# Lab notebook: a nanobody against an acyl carrier protein

Target, acyl carrier protein from *Parasutterella excrementihominis*: MKQYTREEIYNEVVGIMNKLFEIPTDEITSESKLMDDLDLDSIDAVEMIVQLQKMTGKRIQPEQFQSVRTVNDVVDVLEKLLNENNQKN

Starting binder, a nanobody: EVKLVESGGGLVQPGGSLRLSCAASGSTFRLWVMGWYRQTPGKQRDLVADILGDSWANYGDSVKGRFTISRDNTKNTVYLQMNSLKPEDTAVYYCYGVGAGLDRYWGQGTQVTVSS

Predicted structure:
């Protein structure tokens, strides 16, 4: 069974932001606001999500991103998606 | 298939207001981004406003403070409230959507005319 720690998920998200948007990893923290601090727009967010779906093999629904504002919020969504089967068996 | 249907365009005097609506058909599809572009003859299409989900709104500089985008995800409908309209707002306004696979959708356009 695949198991993802929050640290692993965070590193994947930061890596995607660096690869897609050329944001230096040093400038990204869990509290960074996607729009305000990292200058991502709505299309950038969709591109990031598509990449996250490819990496995880999970489909992300739009309502899961309704409250997302920070990098930590992205990690929260992914952690729930990737680890939800650990509890269900 | 996703189909975008615009409404609310028309003729208005300077300083007036209009509200545009765009409904996406296909209740099993949820567009990630919905929004509006506008185009005047001979010019490129410009972003007016878009929104990811119901909380990530972006506005073009020329409309910021005057236009408000909102969205009802339960109805797959996006709205653009246009206040303090100016003659330079005259354009064809296109509804725009992006799906989760980065598929892009455009409406047929609705004319907004602000009379001088």
């Amino acid at each position: 069974m695949k198991q993802y720690t929050r640290e692993e998920i965070y590193n994947e998200v930061v890596g995607i932001m660096n690869k897609l948007f050329e944001i230096p990893t040093d400038e990204i923290t869990s509290e960074s606001k996607l729009m305000d601090d990292l200058d991502l727009d709505s299309i950038d967010a969709v591109e990031m999500i598509v990449q996250l779906q490819k990496m995880t093999g999970k489909r992300i629904q739009p309502e899961q991103f309704q409250s997302v504002r920070t990098v930590n919020d992205v990690v929260d969504v992914l952690e729930k998606l990737l680890n939800e089967n650990n509890q269900k068996n | 298939e996703v189909k975008l249907v615009e409404s609310g365009g028309g003729l208005v005097q300077p300083g007036g207001s209009l509200r545009l609506s765009c409904a996406a058909s296909g209740s099993t599809f949820r567009l990630w981004v919905m929004g509006w572009y506008r185009q005047t003859p001979g010019k490129q299409r410009d972003l007016v406003a878009d929104i990811l989900g119901d909380s990530w709104a972006n506005y073009g500089d020329s409309v910021k403070g005057r236009f408000t985008i909102s969205r009802d995800n339960t109805k797959n409908t996006v709205y653009l409230q246009m206040n303090s309209l100016k003659p330079e707002d005259t354009a064809v306004y296109y509804c725009y959507g992006v799906g989760a696979g980065l598929d892009r959708y455009w409406g047929q356009g609705t004319q907004v005319t602000v009379s001088s």

Residues were numbered sequentially along each chain as shown, not by an antibody scheme. No binding was measured: the structures and the outcomes below all came from a prediction model.

## The site

Acyl carrier proteins ferry growing acyl chains during fatty acid synthesis. The site on this one combined a nonpolar surface (Leu34, Met35, Ile43, Ala45, Val46, Ile49, Val50, Ile60, Pro62, Phe65) with polar and charged residues around it, among them Asp36, Asp41, Ser42, Glu63, Gln66 and Arg69.

In the starting model, the binder's CDR1 placed Arg30 in a salt bridge with target Glu63 and Trp32 against Ile49, Ile60, Gln61 and Pro62. Its CDR2 hydrogen-bonded to Ser42 through Asp50 and Asn58, while Trp56 covered Leu34, Met35 and Ala45. In CDR3, Val98 met Ile43, and Leu102 lay against Val46, Glu47 and Val50. This was the first baseline.

## Trial 1: D50N/Y96A/V98P

The D50N/Y96A/V98P variant was predicted to bind more weakly, so the baseline stayed. Asp50 in CDR2 had hydrogen-bonded to target Ser42; in CDR3, Val98 had packed against Ile43, which Tyr96 only grazed. The variant gave no reliable placement, so its new contacts could not be read. Proline's stiff backbone may have disturbed CDR3, but the three swaps were not separated.

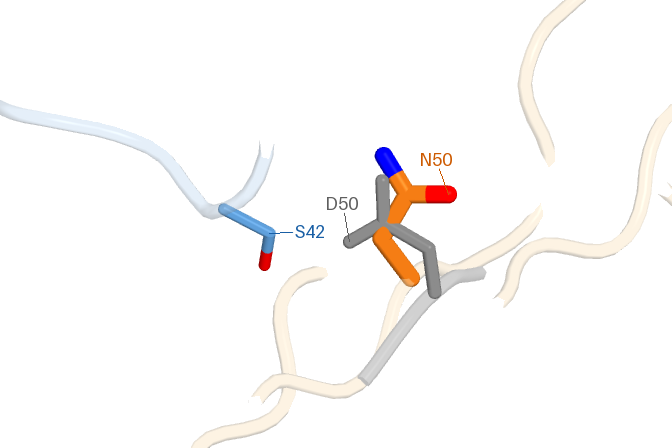
D50N laid onto the earlier design's pose, with the old side chain gray, the new one orange and target Ser42 blue. Here and below, any dashes link polar atoms that lie close in one sampled model; the description keeps to bonds found in a majority of the models.

## Trial 2: W56E/L102K

W56E/L102K was expected to reduce affinity, and the baseline was kept. Trp56 in CDR2 had covered target Leu34, Met35 and Ala45, and Leu102 in CDR3 had packed on Val46, Glu47 and Val50. The model could not settle the variant on the target. A likely reason is that both swaps put a charge where a nonpolar side chain had met a largely nonpolar surface.

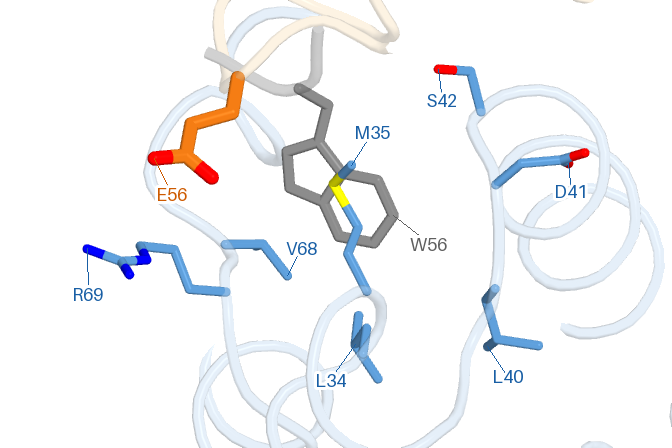
W56E laid onto the earlier design's pose, near target Leu34, Met35, Leu40, Asp41, Ser42, Val68 and Arg69.

## Trial 3: S55E/N58Q/Y96F

S55E/N58Q/Y96F came out roughly level in the prediction, and the baseline was not replaced. In CDR2, Ser55 had hydrogen-bonded to the backbone of target Gln66; Glu55 instead formed a salt bridge with Arg69. Asn58 had touched Met35 and hydrogen-bonded to Ser42, whereas Gln58 packed on Asp41. Phe96 in CDR3 made no lasting contact, and Val33 let go of Ile43. The new charge pairing probably offset the lost contacts.

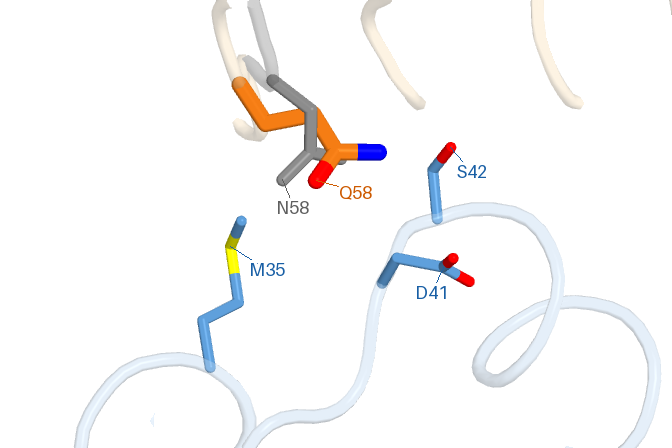
N58Q beside target Met35, Asp41 and Ser42.

## Trial 4: D50E/L52I

D50E/L52I was disfavored by the calculation, leaving the baseline unchanged. Both positions are in CDR2: Asp50 had hydrogen-bonded to target Ser42, and Leu52 had lightly touched Ser42, Ala45 and Val46. No dependable pose emerged for the variant. Glu50 kept the negative charge but was longer, so size may have mattered here, although L52I could equally have contributed.

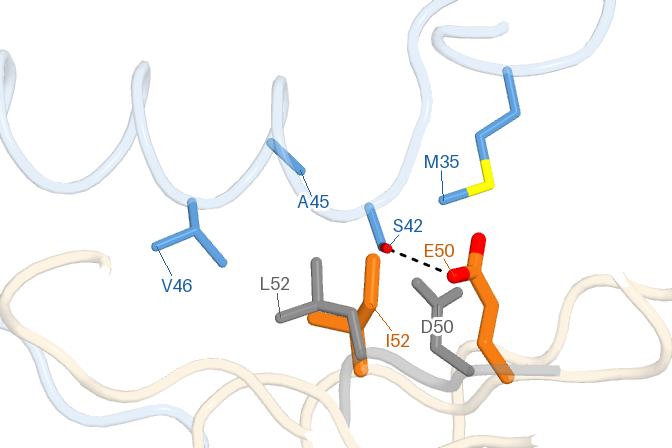
L52I and D50E near target Met35, Ser42, Ala45 and Val46.

## Trial 5: R30S/W32F

R30S/W32F was predicted to bind more tightly and became the new baseline. Both swaps are in CDR1. Arg30's salt bridge with target Glu63 gave way to a hydrogen bond from Ser30, which also packed on Pro62. Phe32 kept all of Trp32's partners: Ile49, Ile60, Gln61 and Pro62. In CDR2, Asp54 gained a backbone-to-backbone hydrogen bond with Gln66, though Val33, Asn58 and Leu102 each lost a contact. The smaller aromatic ring apparently sufficed for the nonpolar patch, but the contacts alone do not explain the gain.

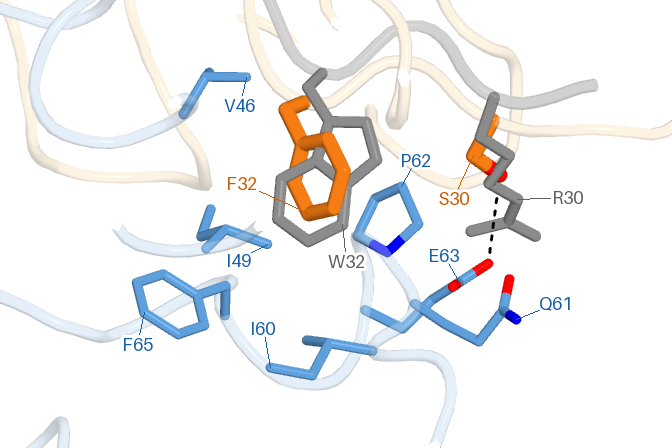
W32F and R30S near target Val46, Ile49, Ile60, Gln61, Pro62, Glu63 and Phe65.

## Trial 6: G53I/A57I

G53I/A57I was expected to hurt, and the baseline held. In CDR2, Gly53 had just brushed target Gln66; Ile53 packed on both Phe65 and Gln66. Ile57 touched Met35 no more firmly than Ala57 had. Meanwhile Asp54 lost its contacts with Gln66, and Ser30 lost its hydrogen bond to Glu63. The added bulk may have displaced these neighbors, at a cost greater than the new packing repaid.

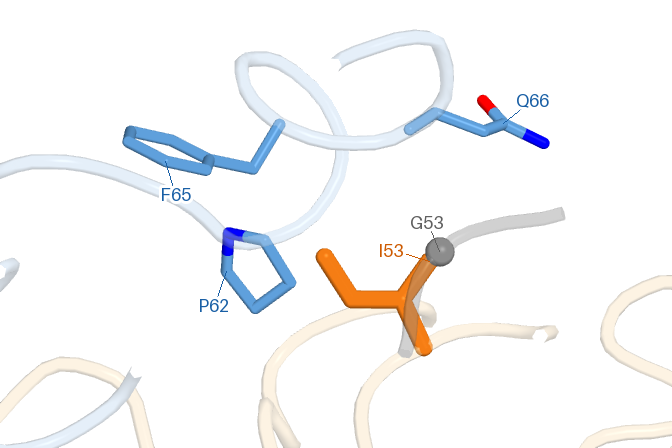
G53I beside target Pro62, Phe65 and Gln66.

## Trial 7: G53F/W56M

Against the baseline, G53F/W56M came out behind in the prediction and was not carried forward. Phe53 packed on target Pro62 and Glu63, but Met56 kept only Met35 of the partners Trp56 had held, losing Leu34, Leu40 and Ala45. The hydrogen bonds from Ser30 to Glu63 and between the backbones of Asp54 and Gln66 also disappeared. Met56 probably covered less of the nonpolar surface than the larger tryptophan, though G53F may share the blame.

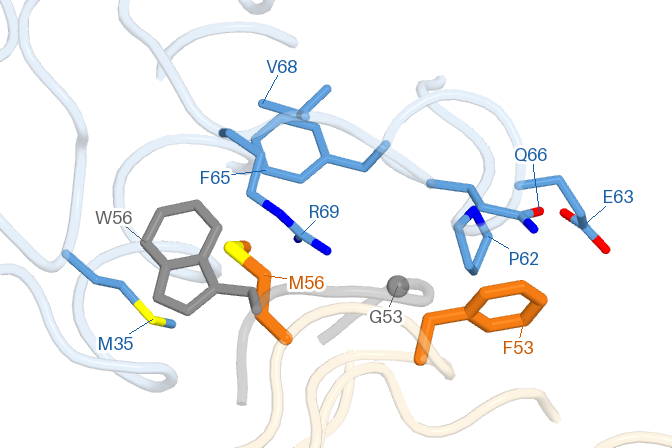
W56M and G53F near target Met35, Pro62, Glu63, Phe65, Gln66, Val68 and Arg69.

## Trial 8: W56Q/Y96N

The calculation strongly disfavored W56Q/Y96N, and the baseline stood. Trp56 in CDR2 had packed on target Leu34, Met35, Leu40 and Ala45, while Tyr96 in CDR3 barely reached Ser42. With both replaced, no trustworthy pose was found. Uncharged but polar, Gln56 was probably a poor match for those nonpolar partners; Y96N was not tested alone.

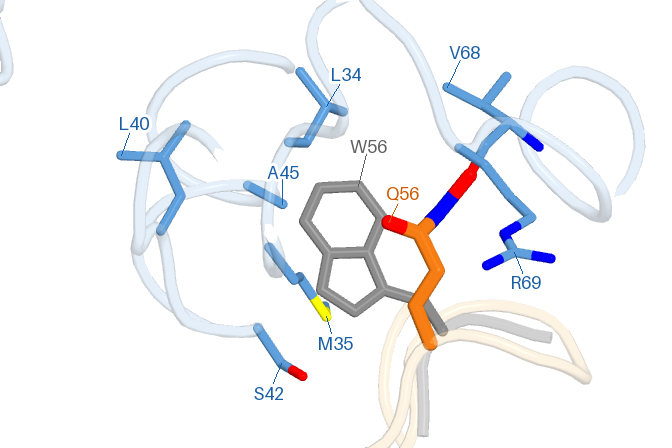
W56Q near target Leu34, Met35, Leu40, Ser42, Ala45, Val68 and Arg69.

## Trial 9: D50S/L52F

D50S/L52F was expected to enhance affinity, and this variant became the baseline. In CDR2, Ser50 preserved the hydrogen bond that Asp50 had made to target Ser42. Phe52 turned Leu52's light touches into packing on Ser42, Ala45, Ile49 and Phe65. Asp54 also gained a hydrogen bond to Ser67, and Asn58 gained one to the backbone of Ser42. The larger nonpolar ring at 52 plausibly helped, but the pair was tested only together.

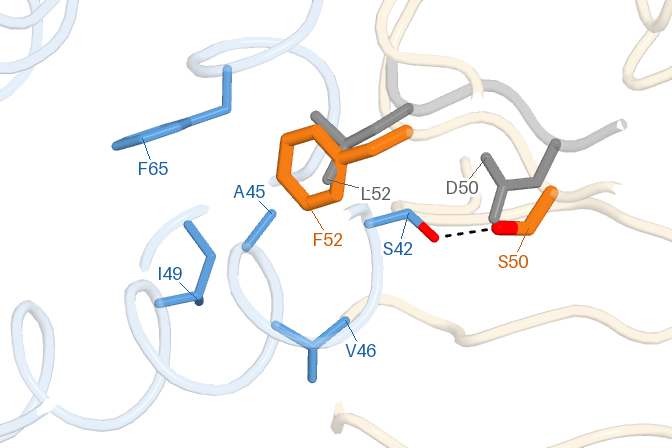
L52F and D50S near target Ser42, Ala45, Val46, Ile49 and Phe65.

## Trial 10: S30R/F32W/F52L

S30R/F32W/F52L, which returned three positions to their starting residues, was predicted to bind much more weakly. The baseline therefore kept Ser30, Phe32 and Phe52. Arg30 only skimmed target Pro62, Glu63 and Gln66, without Ser30's hydrogen bond. Trp32 held Phe32's partners and added Phe65, but Leu52 packed only on Ser42. Asp54 lost its contacts with Gln66 and Ser67. Reduced nonpolar cover at 52 is one likely factor among several.

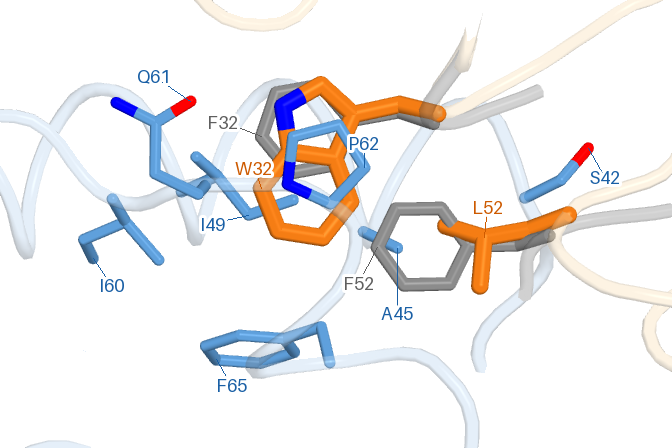
F32W and F52L near target Ser42, Ala45, Ile49, Ile60, Gln61, Pro62 and Phe65.

## Trial 11: S55Y/W56L/N58R

S55Y/W56L/N58R came out ahead in the prediction and was adopted as the baseline. All three swaps are in CDR2. Ser55 had hydrogen-bonded to target Arg69; Tyr55 packed on Met35, Asp36 and Arg69, and hydrogen-bonded to Asp36 and to the backbone of Met35 and Asp36. Leu56 held Leu34, Met35 and Leu40 but gave up Trp56's other contacts. Arg58 formed a salt bridge with Asp41 and packed on Ile43, replacing Asn58's hydrogen bonds to Ser42. Asp54 lost some contacts. Tyr55's ring and hydroxyl, along with Arg58's opposite charge to Asp41, probably outweighed the losses.

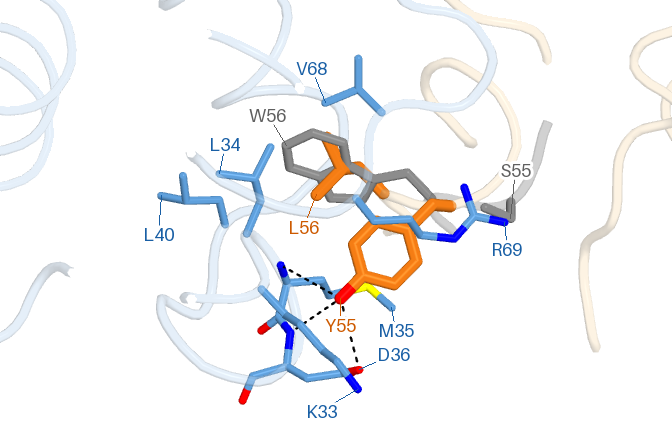
W56L and S55Y near target Lys33, Leu34, Met35, Asp36, Leu40, Val68 and Arg69.

## Trial 12: G53I/D54G

G53I/D54G was predicted to bind more weakly, so the baseline remained. Ile53 packed on target Pro62, Phe65 and Gln66, but Gly54 had no steady contact where Asp54 had formed a salt bridge with Arg69 and a backbone-to-backbone hydrogen bond with Gln66. Tyr55 shifted toward Val68, losing its hydrogen bonds to the backbone of Met35 and Asp36. Glycine has no side chain to pair with Arg69, which may explain part of the loss.

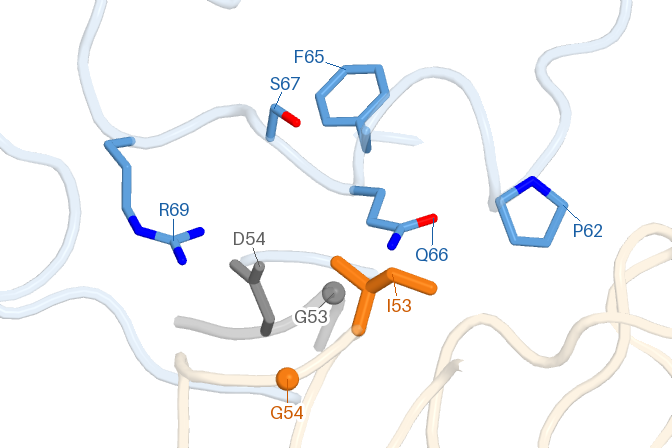
G53I and D54G near target Pro62, Phe65, Gln66, Ser67 and Arg69.

## Trial 13: G53I/Y55G

G53I/Y55G was expected to reduce affinity by a wide margin, and the baseline was retained. Ile53 again packed on target Pro62, Phe65 and Gln66. Gly55, however, made no steady contact, so Tyr55's packing and hydrogen bonds around Met35, Asp36 and Arg69 were gone. Leu56 lost Leu34 and Leu40, and Asp54 lost its backbone link to Gln66. Removing the aromatic side chain probably cost more than Ile53 returned.

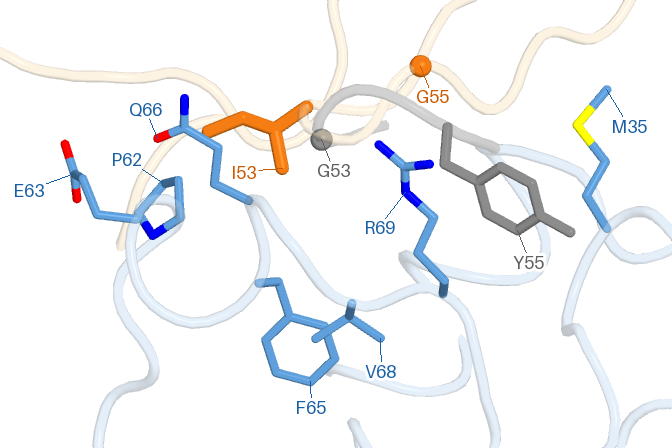
Y55G and G53I near target Met35, Pro62, Glu63, Phe65, Gln66, Val68 and Arg69.

## Trial 14: S50I/I51L/R58H

S50I/I51L/R58H fell far behind in the prediction, and the baseline did not change. In CDR2, Ile50 packed on target Ser42 and Ile43 and kept a hydrogen bond to Ser42 only through its own backbone. Leu51 touched Ser42 as faintly as Ile51 had. His58 hydrogen-bonded to Asp41 in place of Arg58's salt bridge. Contacts from Phe52, Asp54 and Tyr55 were also lost. Weaker charge pairing at 58 and a nonpolar side chain facing Ser42 may both have contributed.

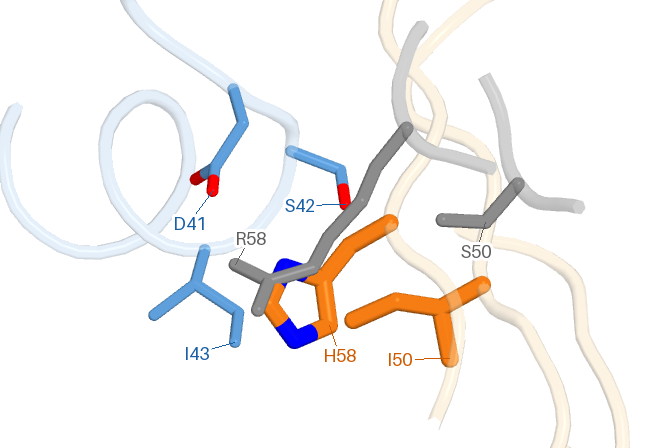
R58H and S50I beside target Asp41, Ser42 and Ile43.

## Trial 15: D54G/Y55G

D54G/Y55G was heavily disfavored by the calculation, and the baseline went forward unaltered. Gly54 kept the backbone-to-backbone hydrogen bond with target Gln66 and made a backbone hydrogen bond to Arg69, but Asp54's salt bridge was lost. Gly55 merely grazed Met35 and Arg69. Ser30 also lost its hydrogen bond to Glu63. Backbone contacts apparently could not make up for the two missing side chains.

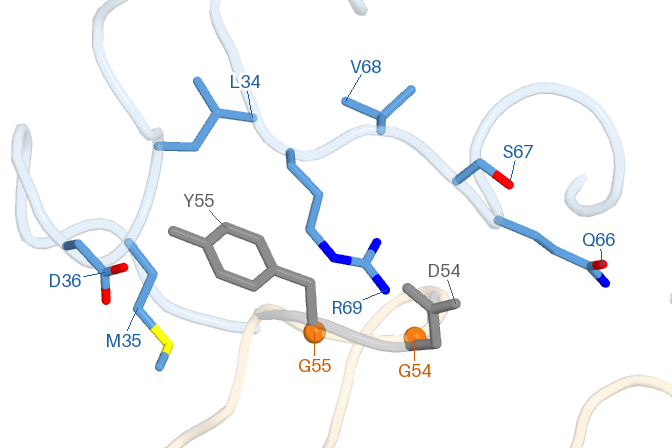
Y55G and D54G near target Leu34, Met35, Asp36, Gln66, Ser67, Val68 and Arg69.

## Trial 16: F32M/Y55K/A57H

F32M/Y55K/A57H was expected to hurt badly, so the baseline was kept. Phe32 in CDR1 had packed on target Ile49, Ile60, Gln61 and Pro62; in CDR2, Tyr55 had gripped Met35, Asp36 and Arg69, beside the lightly touching Ala57. The variant found no convincing pose. Two aromatic rings were lost, and Lys55 would have carried the same charge as nearby Arg69. Either could have hurt, but the contributions cannot be divided.

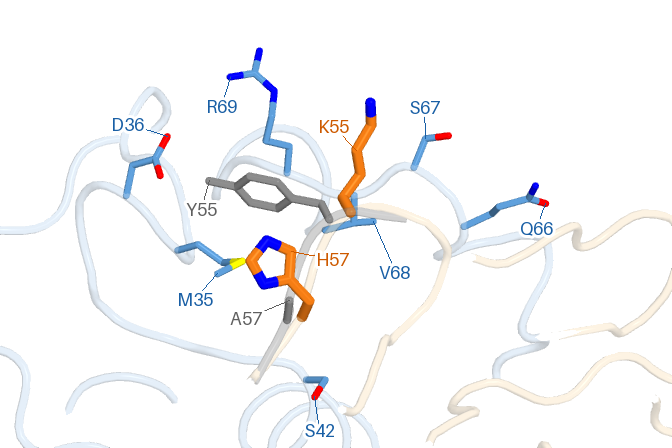
Y55K and A57H near target Met35, Asp36, Ser42, Gln66, Ser67, Val68 and Arg69.

## Trial 17: G53S/G101I

G53S/G101I was predicted to bind far more weakly, and the baseline survived. Ser53 in CDR2 packed on target Gln66, while Ile101 in CDR3 traded Gly101's faint touch on Arg59 for an equally faint one on Val50. Asp54 lost its salt bridge with Arg69, Ser30 its hydrogen bond to Glu63, and Tyr55 one to the backbone of Met35. These losses fit the direction of the result, but they do not show which swap caused it.

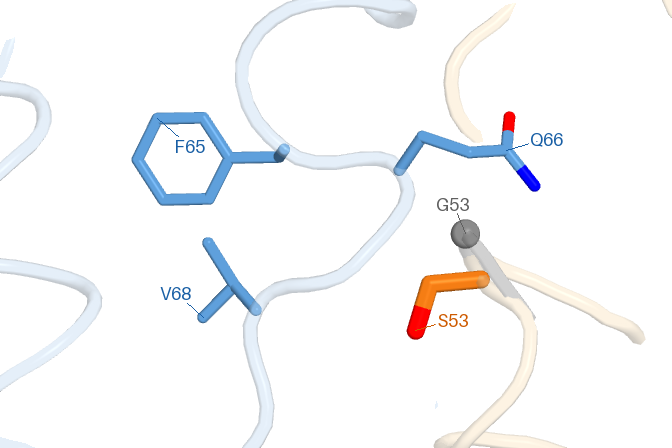
G53S beside target Phe65, Gln66 and Val68.

## Trial 18: I51S/A100Y

I51S/A100Y was expected to reduce affinity greatly, leaving the baseline in place. Ser51 in CDR2 lost Ile51's slight contact with target Ser42. In CDR3, Ala100 had packed on Pro62; Tyr100 packed on Arg59 and Gln61 instead. Tyr55 and Leu56 also lost contacts, with Met35, Asp36 and Leu40 among the partners affected. Tyr100's bulk may have shifted the binder, but the contacts do not fully account for so large a drop.

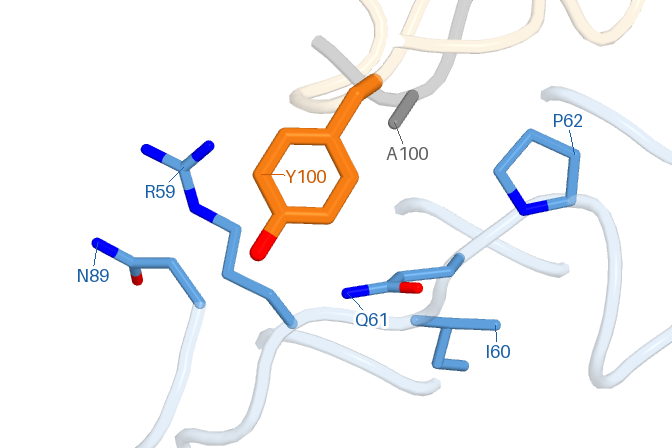
A100Y near target Arg59, Ile60, Gln61, Pro62 and Asn89.

## Trial 19: I51L/L56I

I51L/L56I was predicted to make little difference, and the baseline was left as it was. Leu51 touched target Ser42 as lightly as Ile51 had. Ile56 kept Leu34 but exchanged Met35 and Leu40 for Asp41 and Ala45. Asn73, in the framework, gained a hydrogen bond to Gln66, while Phe52 lost Val46 and Tyr55 lost its hydrogen bond to the backbone of Met35. Both swaps kept nonpolar side chains of similar size, which probably explains the near tie.

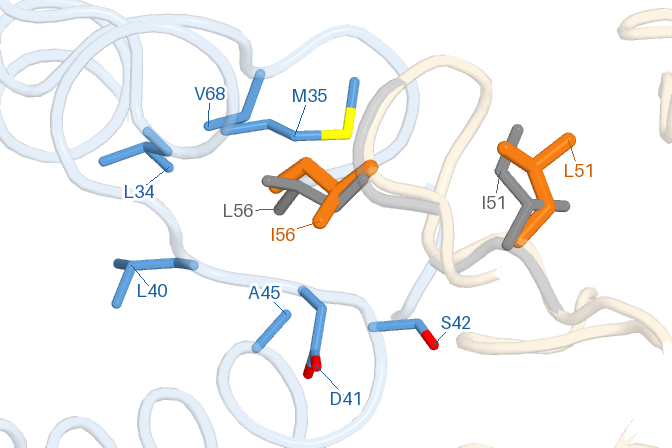
L56I and I51L near target Leu34, Met35, Leu40, Asp41, Ser42, Ala45 and Val68.

## The final design

The best design overall was the baseline set in trial 11, carrying R30S/W32F/D50S/L52F/S55Y/W56L/N58R. It was predicted to bind far more tightly than the start, with moderate confidence in the modelled interface.

Final binder: EVKLVESGGGLVQPGGSLRLSCAASGSTFSLFVMGWYRQTPGKQRDLVASIFGDYLARYGDSVKGRFTISRDNTKNTVYLQMNSLKPEDTAVYYCYGVGAGLDRYWGQGTQVTVSS

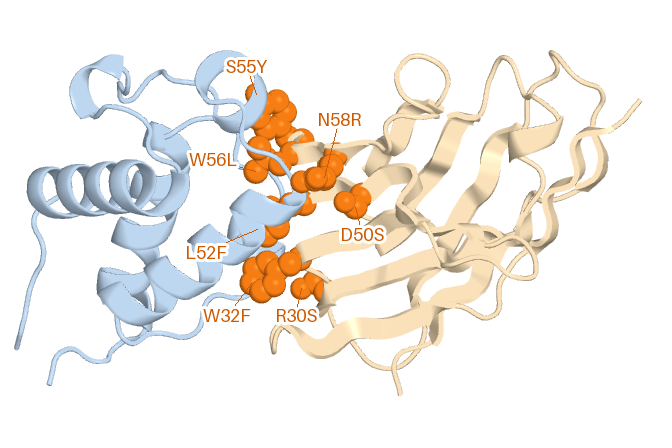
The whole final complex, with the target pale blue, the binder pale orange and the side chains that differ from the start shown as orange spheres.

## What this target wants from a binder

The predictions favored an interface carried mainly by CDR2, with support from CDR1. At 52 and 32, they favored phenylalanine against the target's nonpolar surface around Ile49. Methionine at 32 appeared only in a variant that fared badly, as did the joint return to Trp32 and Leu52. Position 56 wanted a nonpolar side chain: leucine and isoleucine both served, while glutamate and glutamine appeared only in disfavored variants.

Tyrosine at 55 had the most consistent support, since every variant that removed it was predicted to be much weaker, though always alongside another swap. It combined an aromatic ring for Met35 with hydrogen bonding to Asp36. At 58, arginine suited the negative charge of Asp41, and histidine looked like a poorer substitute. Aspartate at 54 suited Arg69. Small, polar serine was favored at 50, facing Ser42, and at 30, near Glu63, although neither was tested alone.

The predictions advised against filling Gly53. Isoleucine, phenylalanine and serine there all came in disfavored variants, and contacts made by neighboring Asp54 were lost each time, even when the new side chain found partners of its own. They also gave no support for enlarging Ala57, Ala100 or Gly101, or for placing charge at 56 and 102. Because every trial combined swaps, these remain leanings for single positions, not proven rules.